Biochemist: Which surface does this minibinder cover on its target, an IPExxxVDY family protein?

The target sequence is MYTLPLKKYKSLQLEADIELDIITIHAQIPPHFMAWCLDDTFSSIFVRQPELFSVSLPKDTESNHVEYYWNDVELSGQMWLIENKGDKGFLYAPKPRPDFWILMKNMEERVELENWIKKIQSISTVQTAYIFPKSKHGKLFWLKALSHL

The 69-residue starting binder is MSEEARAAAREFLEANKDDEEAIFRFFREAYRAGDDEKLEYIYEIIQGGDFSSRFKEIAAIVMEKRRRR

This is the structural model for those sequences.
């Protein structure tokens, strides 16, 4: 048995099985306030994860990003809030850069995406928000590293 | 709110005065619990303390939203 970086390499097999809905948020606010805004708006329970979300960027650079997580046990649904900017770089570098990612698994019964976008856009400290199209999910190499999958 | 609970809150905020995220998490827990007396006490410490203007503004937004409910 080879000792591989378990999370990164095992995620390759999980790519085909992971279906997410993804929202990007543009807001110049700290992640703890973003989490509060979402909780207040949607009655979510985002919990700051004690370990940072770590991803390998180019040039063998490991970047650490703030992560919040909500496990909706009633629906068996999961939601992640992740800061795009980390200590060494960005999860998504092309401009316009989002500030936050919302990732959702099995949340279809709670979340209607177009309604969520409108409500997020109505938060006074939020500049805008978009649905990140599924055709572009393959560009997000770090999805395989999500906690709690 | 008991004096023991007030002292514990002051101790936590003093111990974490350089970590605005930790203080906000403590504040948010009071908000989530519906503990209005604790929430107001923490808010007063934030506003009277040596915190960034942005942090004080964020805390004020939270209190404004609470009062509208």
């Amino acid at each position: 048995m080879y000792t591989l970086p378990l999370k990164k390499y095992k995620s390759l097999q999980l790519e085909a099985d992971i279906e997410l809905d993804i929202i990007t948020i543009h807001a110049q606010i700290p992640p703890h306030f973003m989490a509060w805004c979402l909780d207040d708006t949607f009655s979510s329970i985002f919990v700051r994860q004690p370990e940072l979300f770590s991803v390998s960027l180019p040039k063998d650079t490991e970047s650490n990003h703030v992560e919040y997580y909500w496990n909706d046990v009633e629906l068996s649904g999961q939601m992640w809030l992740i800061e795009n900017k980390g200590d060494k770089g960005f999860l998504y570098a092309p401009k316009p850069r989002p500030d936050f990612w919302i990732l959702m698994k099995n949340m279809e019964e709670r979340v209607e995406l177009e309604n969520w976008i409108k409500k997020i856009q109505s938060i006074s400290t939020v500049q805008t928000a978009y649905i990140f199209p599924k055709s572009k999910h393959g560009k997000l190499f770090w999805l395989k590293a999500l906690s709690h999958l | 709110m008991s004096e023991e609970a007030r002292a514990a809150a002051r101790e936590f905020l003093e111990a974490n005065k350089d970590d605005e995220e930790a203080i906000f998490r403590f504040f948010r827990e009071a908000y989530r619990a519906g503990d209005d007396e604790k929430l107001e006490y923490i808010y007063e410490i934030i506003q009277g303390g040596d915190f960034s203007s942005r942090f004080k503004e964020i805390a004020a937004i939270v209190m404004e939203k609470r009062r509208r409910r």

Structural biologist: It covers a hydrophobic patch formed by target Pro30, Phe33 and Trp36, along with the charged Asp39, Asp40 and Arg48, mainly using its second and fourth helices. Nothing here is assayed; the structures and all effects on binding are computed predictions.

Biochemist: Is the binder improved by mutating Arg25 to Glu?

Structural biologist: It appears so in the predictions, and the mutation is carried forward. Arg25, on helix 2, has no stable partner, whereas the glutamate hydrogen-bonds to target Tyr68. A negative charge may also sit more comfortably near target Arg48.

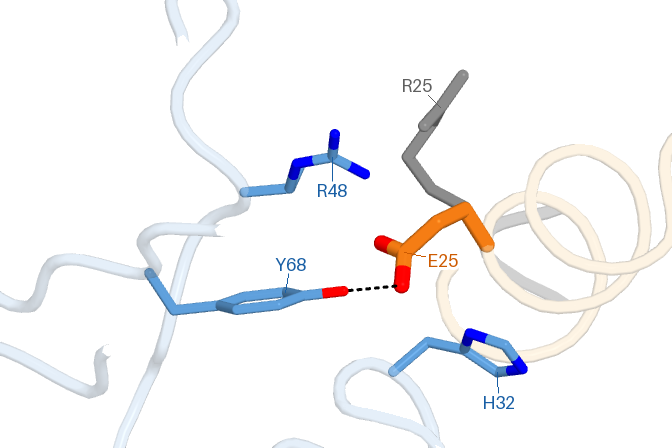
Binder Arg25 to Glu, with the old side chain gray, the new one orange, and target His32, Arg48 and Tyr68 blue. Throughout, dashed lines are the polar contacts of just the one model drawn; a bond that most other predictions lack is treated as absent in the text.

Biochemist: Do Arg32 to His and Arg54 to Thr together weaken the interaction?

Structural biologist: Yes, it is predicted to be far weaker than in the best design so far. On helix 2, Arg32 salt-bridges to target Asp39 and rests against target Ile45; histidine touches and hydrogen-bonds to that aspartate alone. On helix 4, threonine loses Arg54's hydrogen bond to the target's Gln28 backbone. Binder Tyr31 also loses its hydrogen bond to target Asp40. Either mutation could contribute.

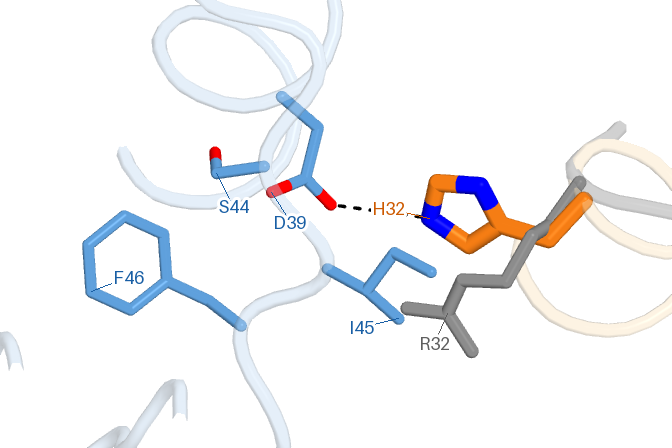
Binder Arg32 to His, with target Asp39, Ile45 and Phe46.

Biochemist: Does Glu21 to Lys reduce how well the binder holds on?

Structural biologist: Yes, the modelled hold is greatly reduced. Glu21, on helix 2, lies against target His32 and forms a salt bridge with target Arg48. Lysine touches both but puts a positive charge beside the arginine, probably turning attraction into repulsion.

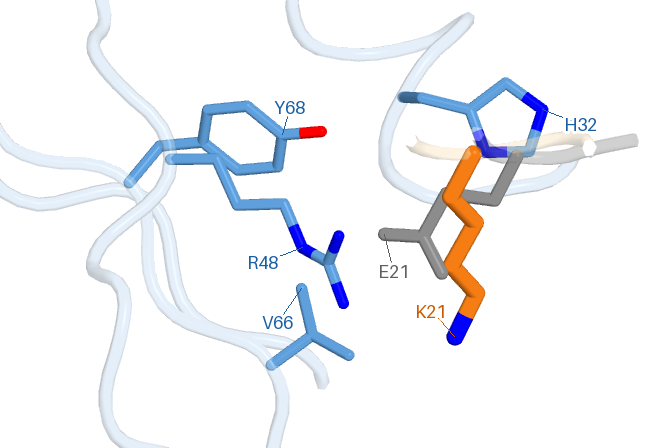
Binder Glu21 to Lys, with target His32, Arg48 and Tyr68.

Biochemist: Sort the candidate with Phe26 to Leu and Lys65 to Arg: stronger binder, weaker binder, or no change?

Structural biologist: Stronger binder, by prediction, so both mutations stay. Position 26, on helix 2, makes no lasting target contact either way. On helix 4, arginine does what lysine does, lying against target Trp36 and salt-bridging to target Asp40. The contacts don't explain the gain, and neither mutation can take sole credit.

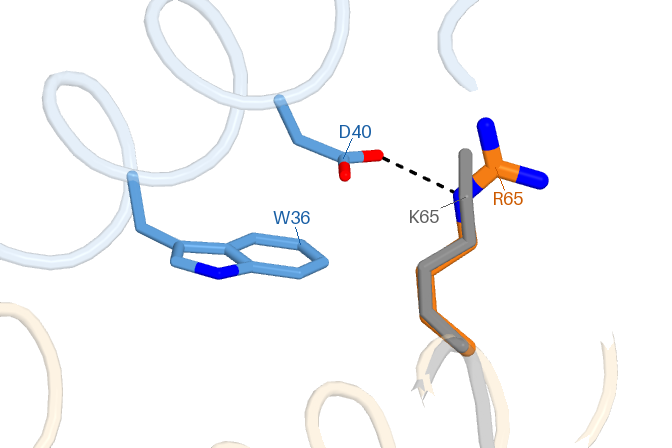
Binder Lys65 to Arg, with target Trp36 and Asp40.

Biochemist: How would you describe the impact of Arg32 to His with Ile58 to His?

Structural biologist: Negative, according to the model. Binder position 32 again gives up its salt bridge to target Asp39 and its contact with target Ile45. On helix 4, His58 keeps the isoleucine's contacts with target Pro30 and Phe33, though a polar ring may suit that greasy surface less well.

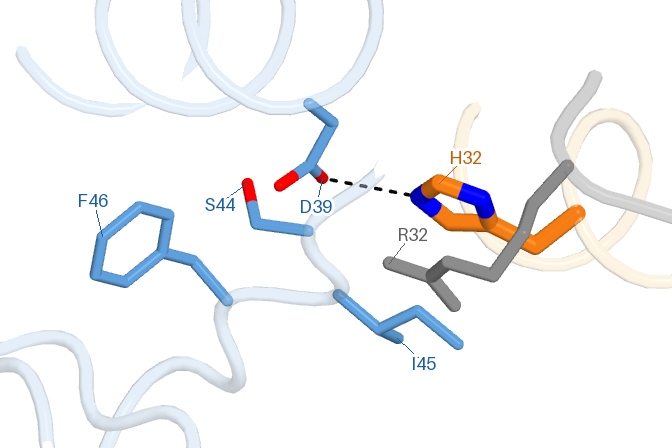
Binder Arg32 to His, beside target Asp39, Ser44 and Ile45.

Biochemist: Give me a call on Glu21 to Phe: keep, cut, or indifferent?

Structural biologist: Cut; predicted binding worsens sharply. The ring settles against target Pro31, His32 and Arg48, but the salt bridge disappears, and binder Phe24 loses contact with target Trp36. As with lysine, extra packing seems a poor substitute for the negative charge.

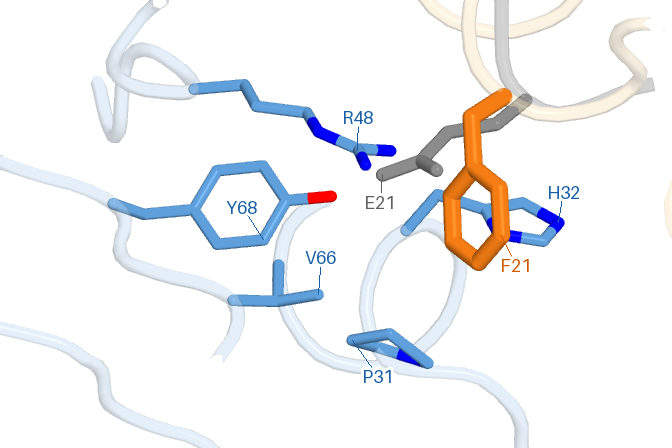
Binder Glu21 to Phe, with target Pro31, His32 and Arg48.

Biochemist: Is the binder improved by Arg32 to Gln plus Phe55 to Glu?

Structural biologist: It appears not; computed binding is far worse. This candidate cannot be placed reliably on the target, so its contacts are unknown. Glutamine lacks the charge that pairs with target Asp39. Phe55, on helix 4, only grazes target His32, but a glutamate there might disturb the binder's own packing.

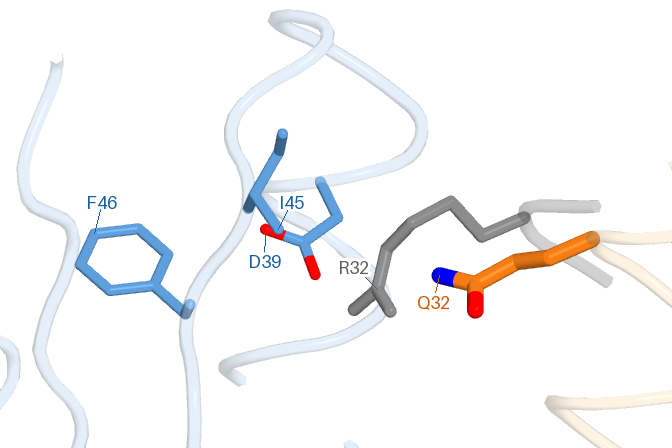
Binder Arg32 to Gln, with target Asp39, Ile45 and Phe46.

Biochemist: Does Arg69 to Lys weaken the interaction?

Structural biologist: No, the predicted interaction is essentially unaffected, and arginine stays. At the binder's C-terminal tip, either residue forms a salt bridge with target Asp40, which probably makes them interchangeable.

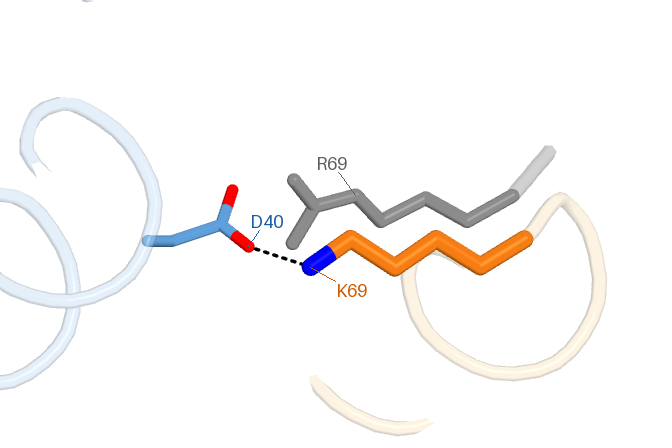
Binder Arg69 to Lys, with target Asp40.

Biochemist: Do Arg28 to Leu and Arg32 to Val loosen the binder's hold?

Structural biologist: Yes, the expected hold is much reduced, and no dependable bound arrangement emerges. Arg28, on helix 2, normally lies on target Trp36, salt-bridges to target Asp39 and hydrogen-bonds to the target's Phe46 backbone. Arg32 pairs with the same aspartate. Leucine and valine can supply none of those polar interactions, a likely reason for the drop.

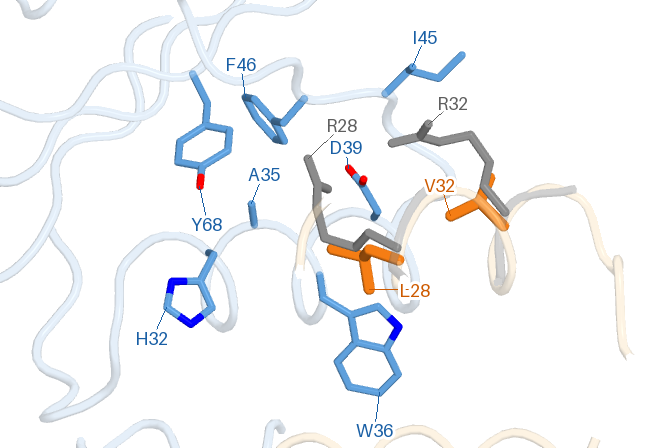
Binder Arg28 to Leu and Arg32 to Val, overlaid on the earlier design's pose, with target Trp36, Asp39, Ile45 and Phe46.

Biochemist: Which bin for Ala5 to Thr with Ile58 to Leu: stronger, weaker, or no change?

Structural biologist: Stronger in the predictions, and both join the best design so far. Position 5, on helix 1, has no consistent target contact before or after. Leucine covers target Pro30 and Phe33 as isoleucine does, while binder Ile61 now also reaches target Trp36. The different branching may help helix 4 settle, although the two mutations' effects aren't separated.

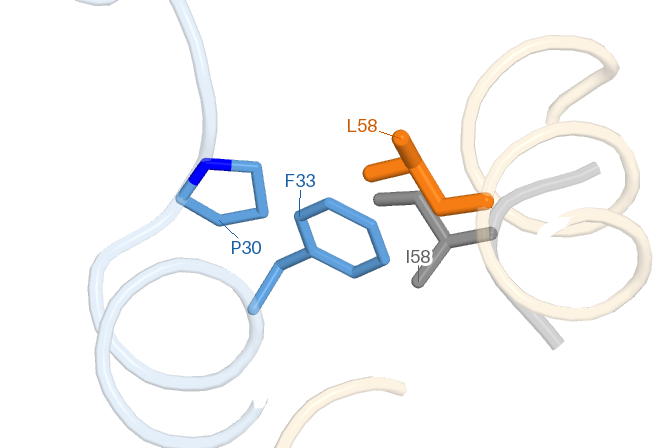
Binder Ile58 to Leu, with target Pro30 and Phe33.

Biochemist: What is the impact of Glu20 to Asp together with Arg32 to His?

Structural biologist: Strongly negative, the model suggests. On helix 2, Glu20 has no regular partner, and aspartate merely brushes the target's His32. The binder's new histidine trades the salt bridge with target Asp39 for a hydrogen bond and leaves target Ile45. A new hydrogen bond from binder Glu21 to target Tyr68 apparently cannot compensate.

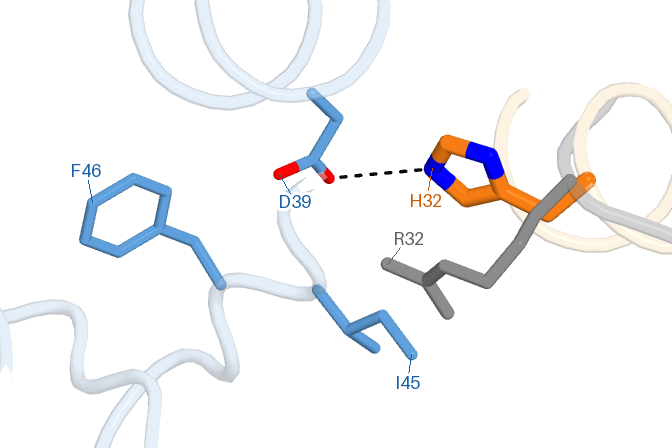
Binder Arg32 to His, near target Asp39, Ile45 and Phe46.

Biochemist: Keep, cut, or indifferent on Arg54 to His with Arg69 to Gln?

Structural biologist: Indifferent; predicted binding is flat, so both arginines remain. His54 loses the backbone hydrogen bond to target Gln28 and only skims that residue and target Pro30. Gln69 retains just a faint contact with target Asp40 in place of the salt bridge. These peripheral links seem to contribute little, perhaps because water competes for them.

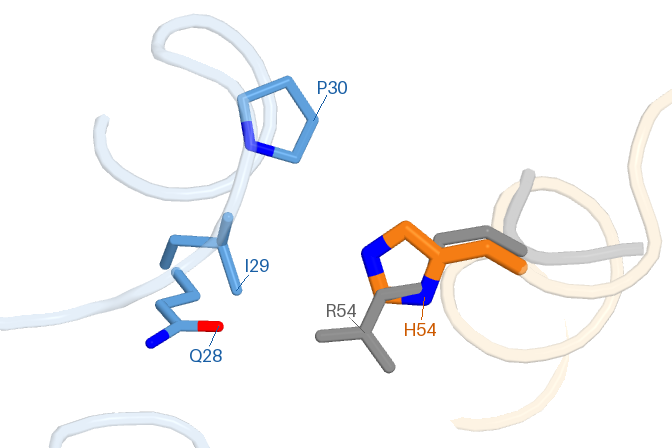
Binder Arg54 to His, with target Gln28, Ile29 and Pro30.

Biochemist: Do Val62 to Phe and Arg65 to Tyr improve the binder?

Structural biologist: It appears not; modelled binding falls steeply, with no trustworthy placement on the target. Both existing helix 4 residues press against target Trp36, and Arg65 pairs with target Asp40. The aromatic rings may crowd the tryptophan, the lost charge may matter, or both.

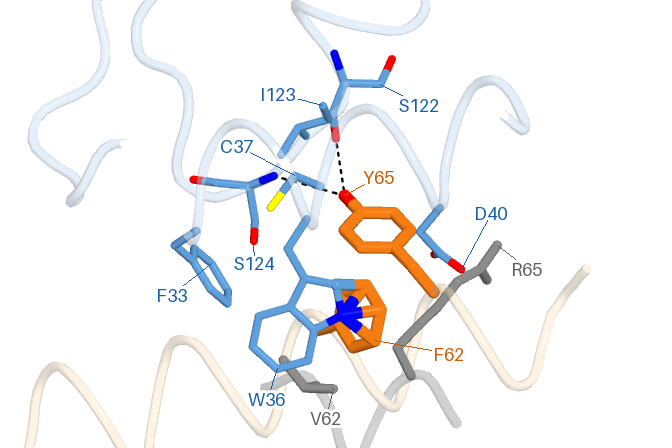
Binder Val62 to Phe and Arg65 to Tyr, with target Phe33, Trp36 and Asp40.

Biochemist: Does Arg32 to His alone weaken the interaction?

Structural biologist: Yes, the prediction is plainly weaker. Histidine hydrogen-bonds to target Asp39 but loses the salt bridge and the contact with target Ile45, presumably because it is shorter and mostly neutral. The drop is larger when Glu20 to Asp accompanies it in this same design, suggesting that mutation has its own cost, which the contacts don't explain.

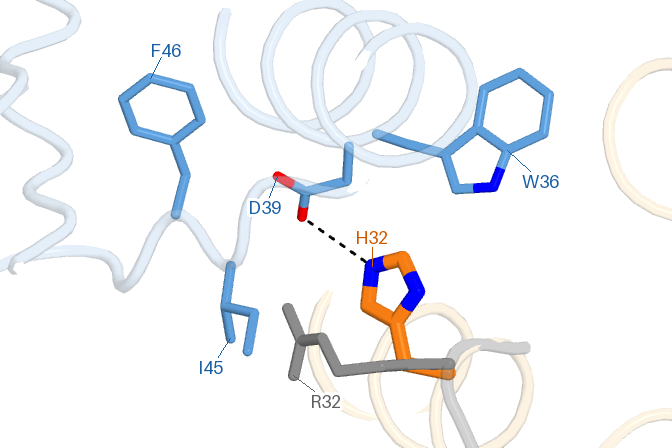
Binder Arg32 to His, with target Trp36, Asp39 and Ile45.

Biochemist: Does Arg28 to Tyr reduce the hold?

Structural biologist: Yes, the computed hold is far weaker. Tyrosine still meets target Trp36 and hydrogen-bonds to target Asp39, but the salt bridge goes, along with the contacts to target Ala35 and the Phe46 backbone. Binder Arg32 also slips off target Ile45. The site seems to need arginine's combination of charge, reach and hydrogen-bond donors.

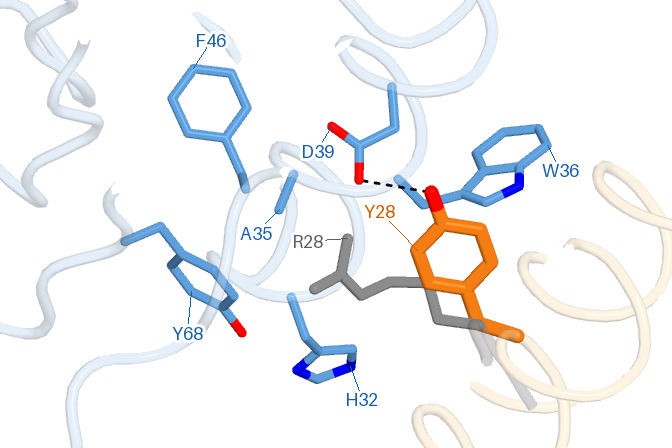
Binder Arg28 to Tyr, with target Ala35, Trp36, Asp39 and Phe46.

Biochemist: How would you describe the effect of Glu11 to Ala with Arg32 to His?

Structural biologist: Negative, by prediction. Position 11, on helix 1, has no persistent target contact with either side chain. Histidine again forfeits the salt bridge to target Asp39 and the packing against target Ile45. The outcome resembles that of histidine alone, so it probably accounts for the loss.

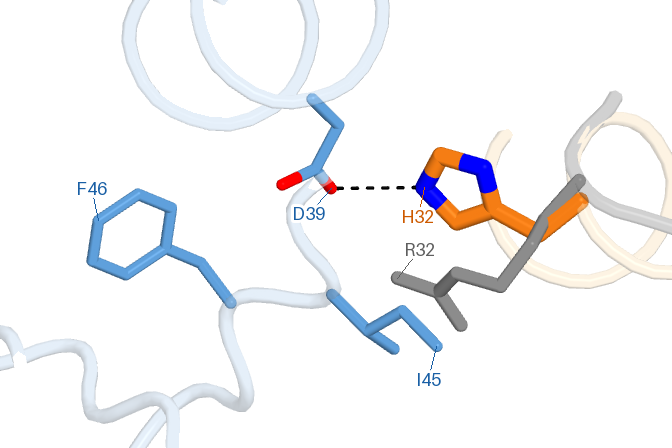
Binder Arg32 to His, alongside target Asp39, Ile45 and Phe46.

Biochemist: Which design comes out best overall?

Structural biologist: The one carrying Ala5 to Thr, Arg25 to Glu, Phe26 to Leu, Ile58 to Leu and Lys65 to Arg. It is predicted to bind far better than the start, with a confidently modelled interface.

Its sequence is MSEETRAAAREFLEANKDDEEAIFELFREAYRAGDDEKLEYIYEIIQGGDFSSRFKELAAIVMERRRRR

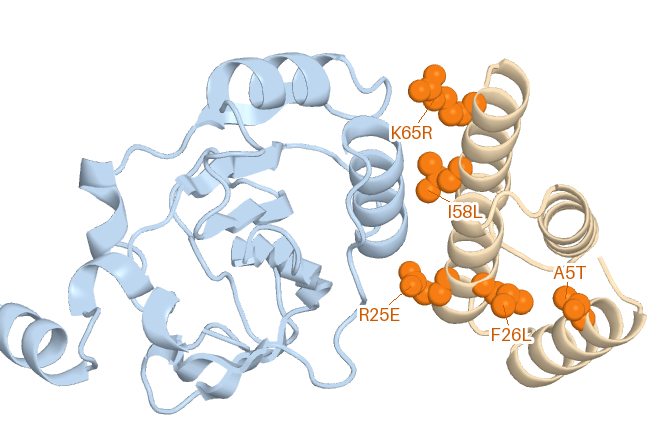
The whole final complex, with the target pale blue, the binder pale orange and side chains that differ from the start as orange spheres.

Biochemist: So what does this target want from a binder?

Structural biologist: The predictions favor a hydrophobic center bordered by matching charges. Binder Phe24, Tyr31, Leu58, Ile61 and Val62 cover the target's Pro30, Phe33 and Trp36 patch. Around it, the favored binder residues are arginines at 28 and 32 for target Asp39, glutamate at 21 for target Arg48, glutamate at 25 for target Tyr68, and probably a long positive side chain at 65 for target Asp40. Binder positions 54 and 69 look more tolerant.

The predictions argue against a positive or aromatic residue at binder position 21, neutral replacements at 28 or 32, and bulky rings at 62 and 65 together. At target Asp39 especially, a hydrogen bond appears to be no substitute for a salt bridge.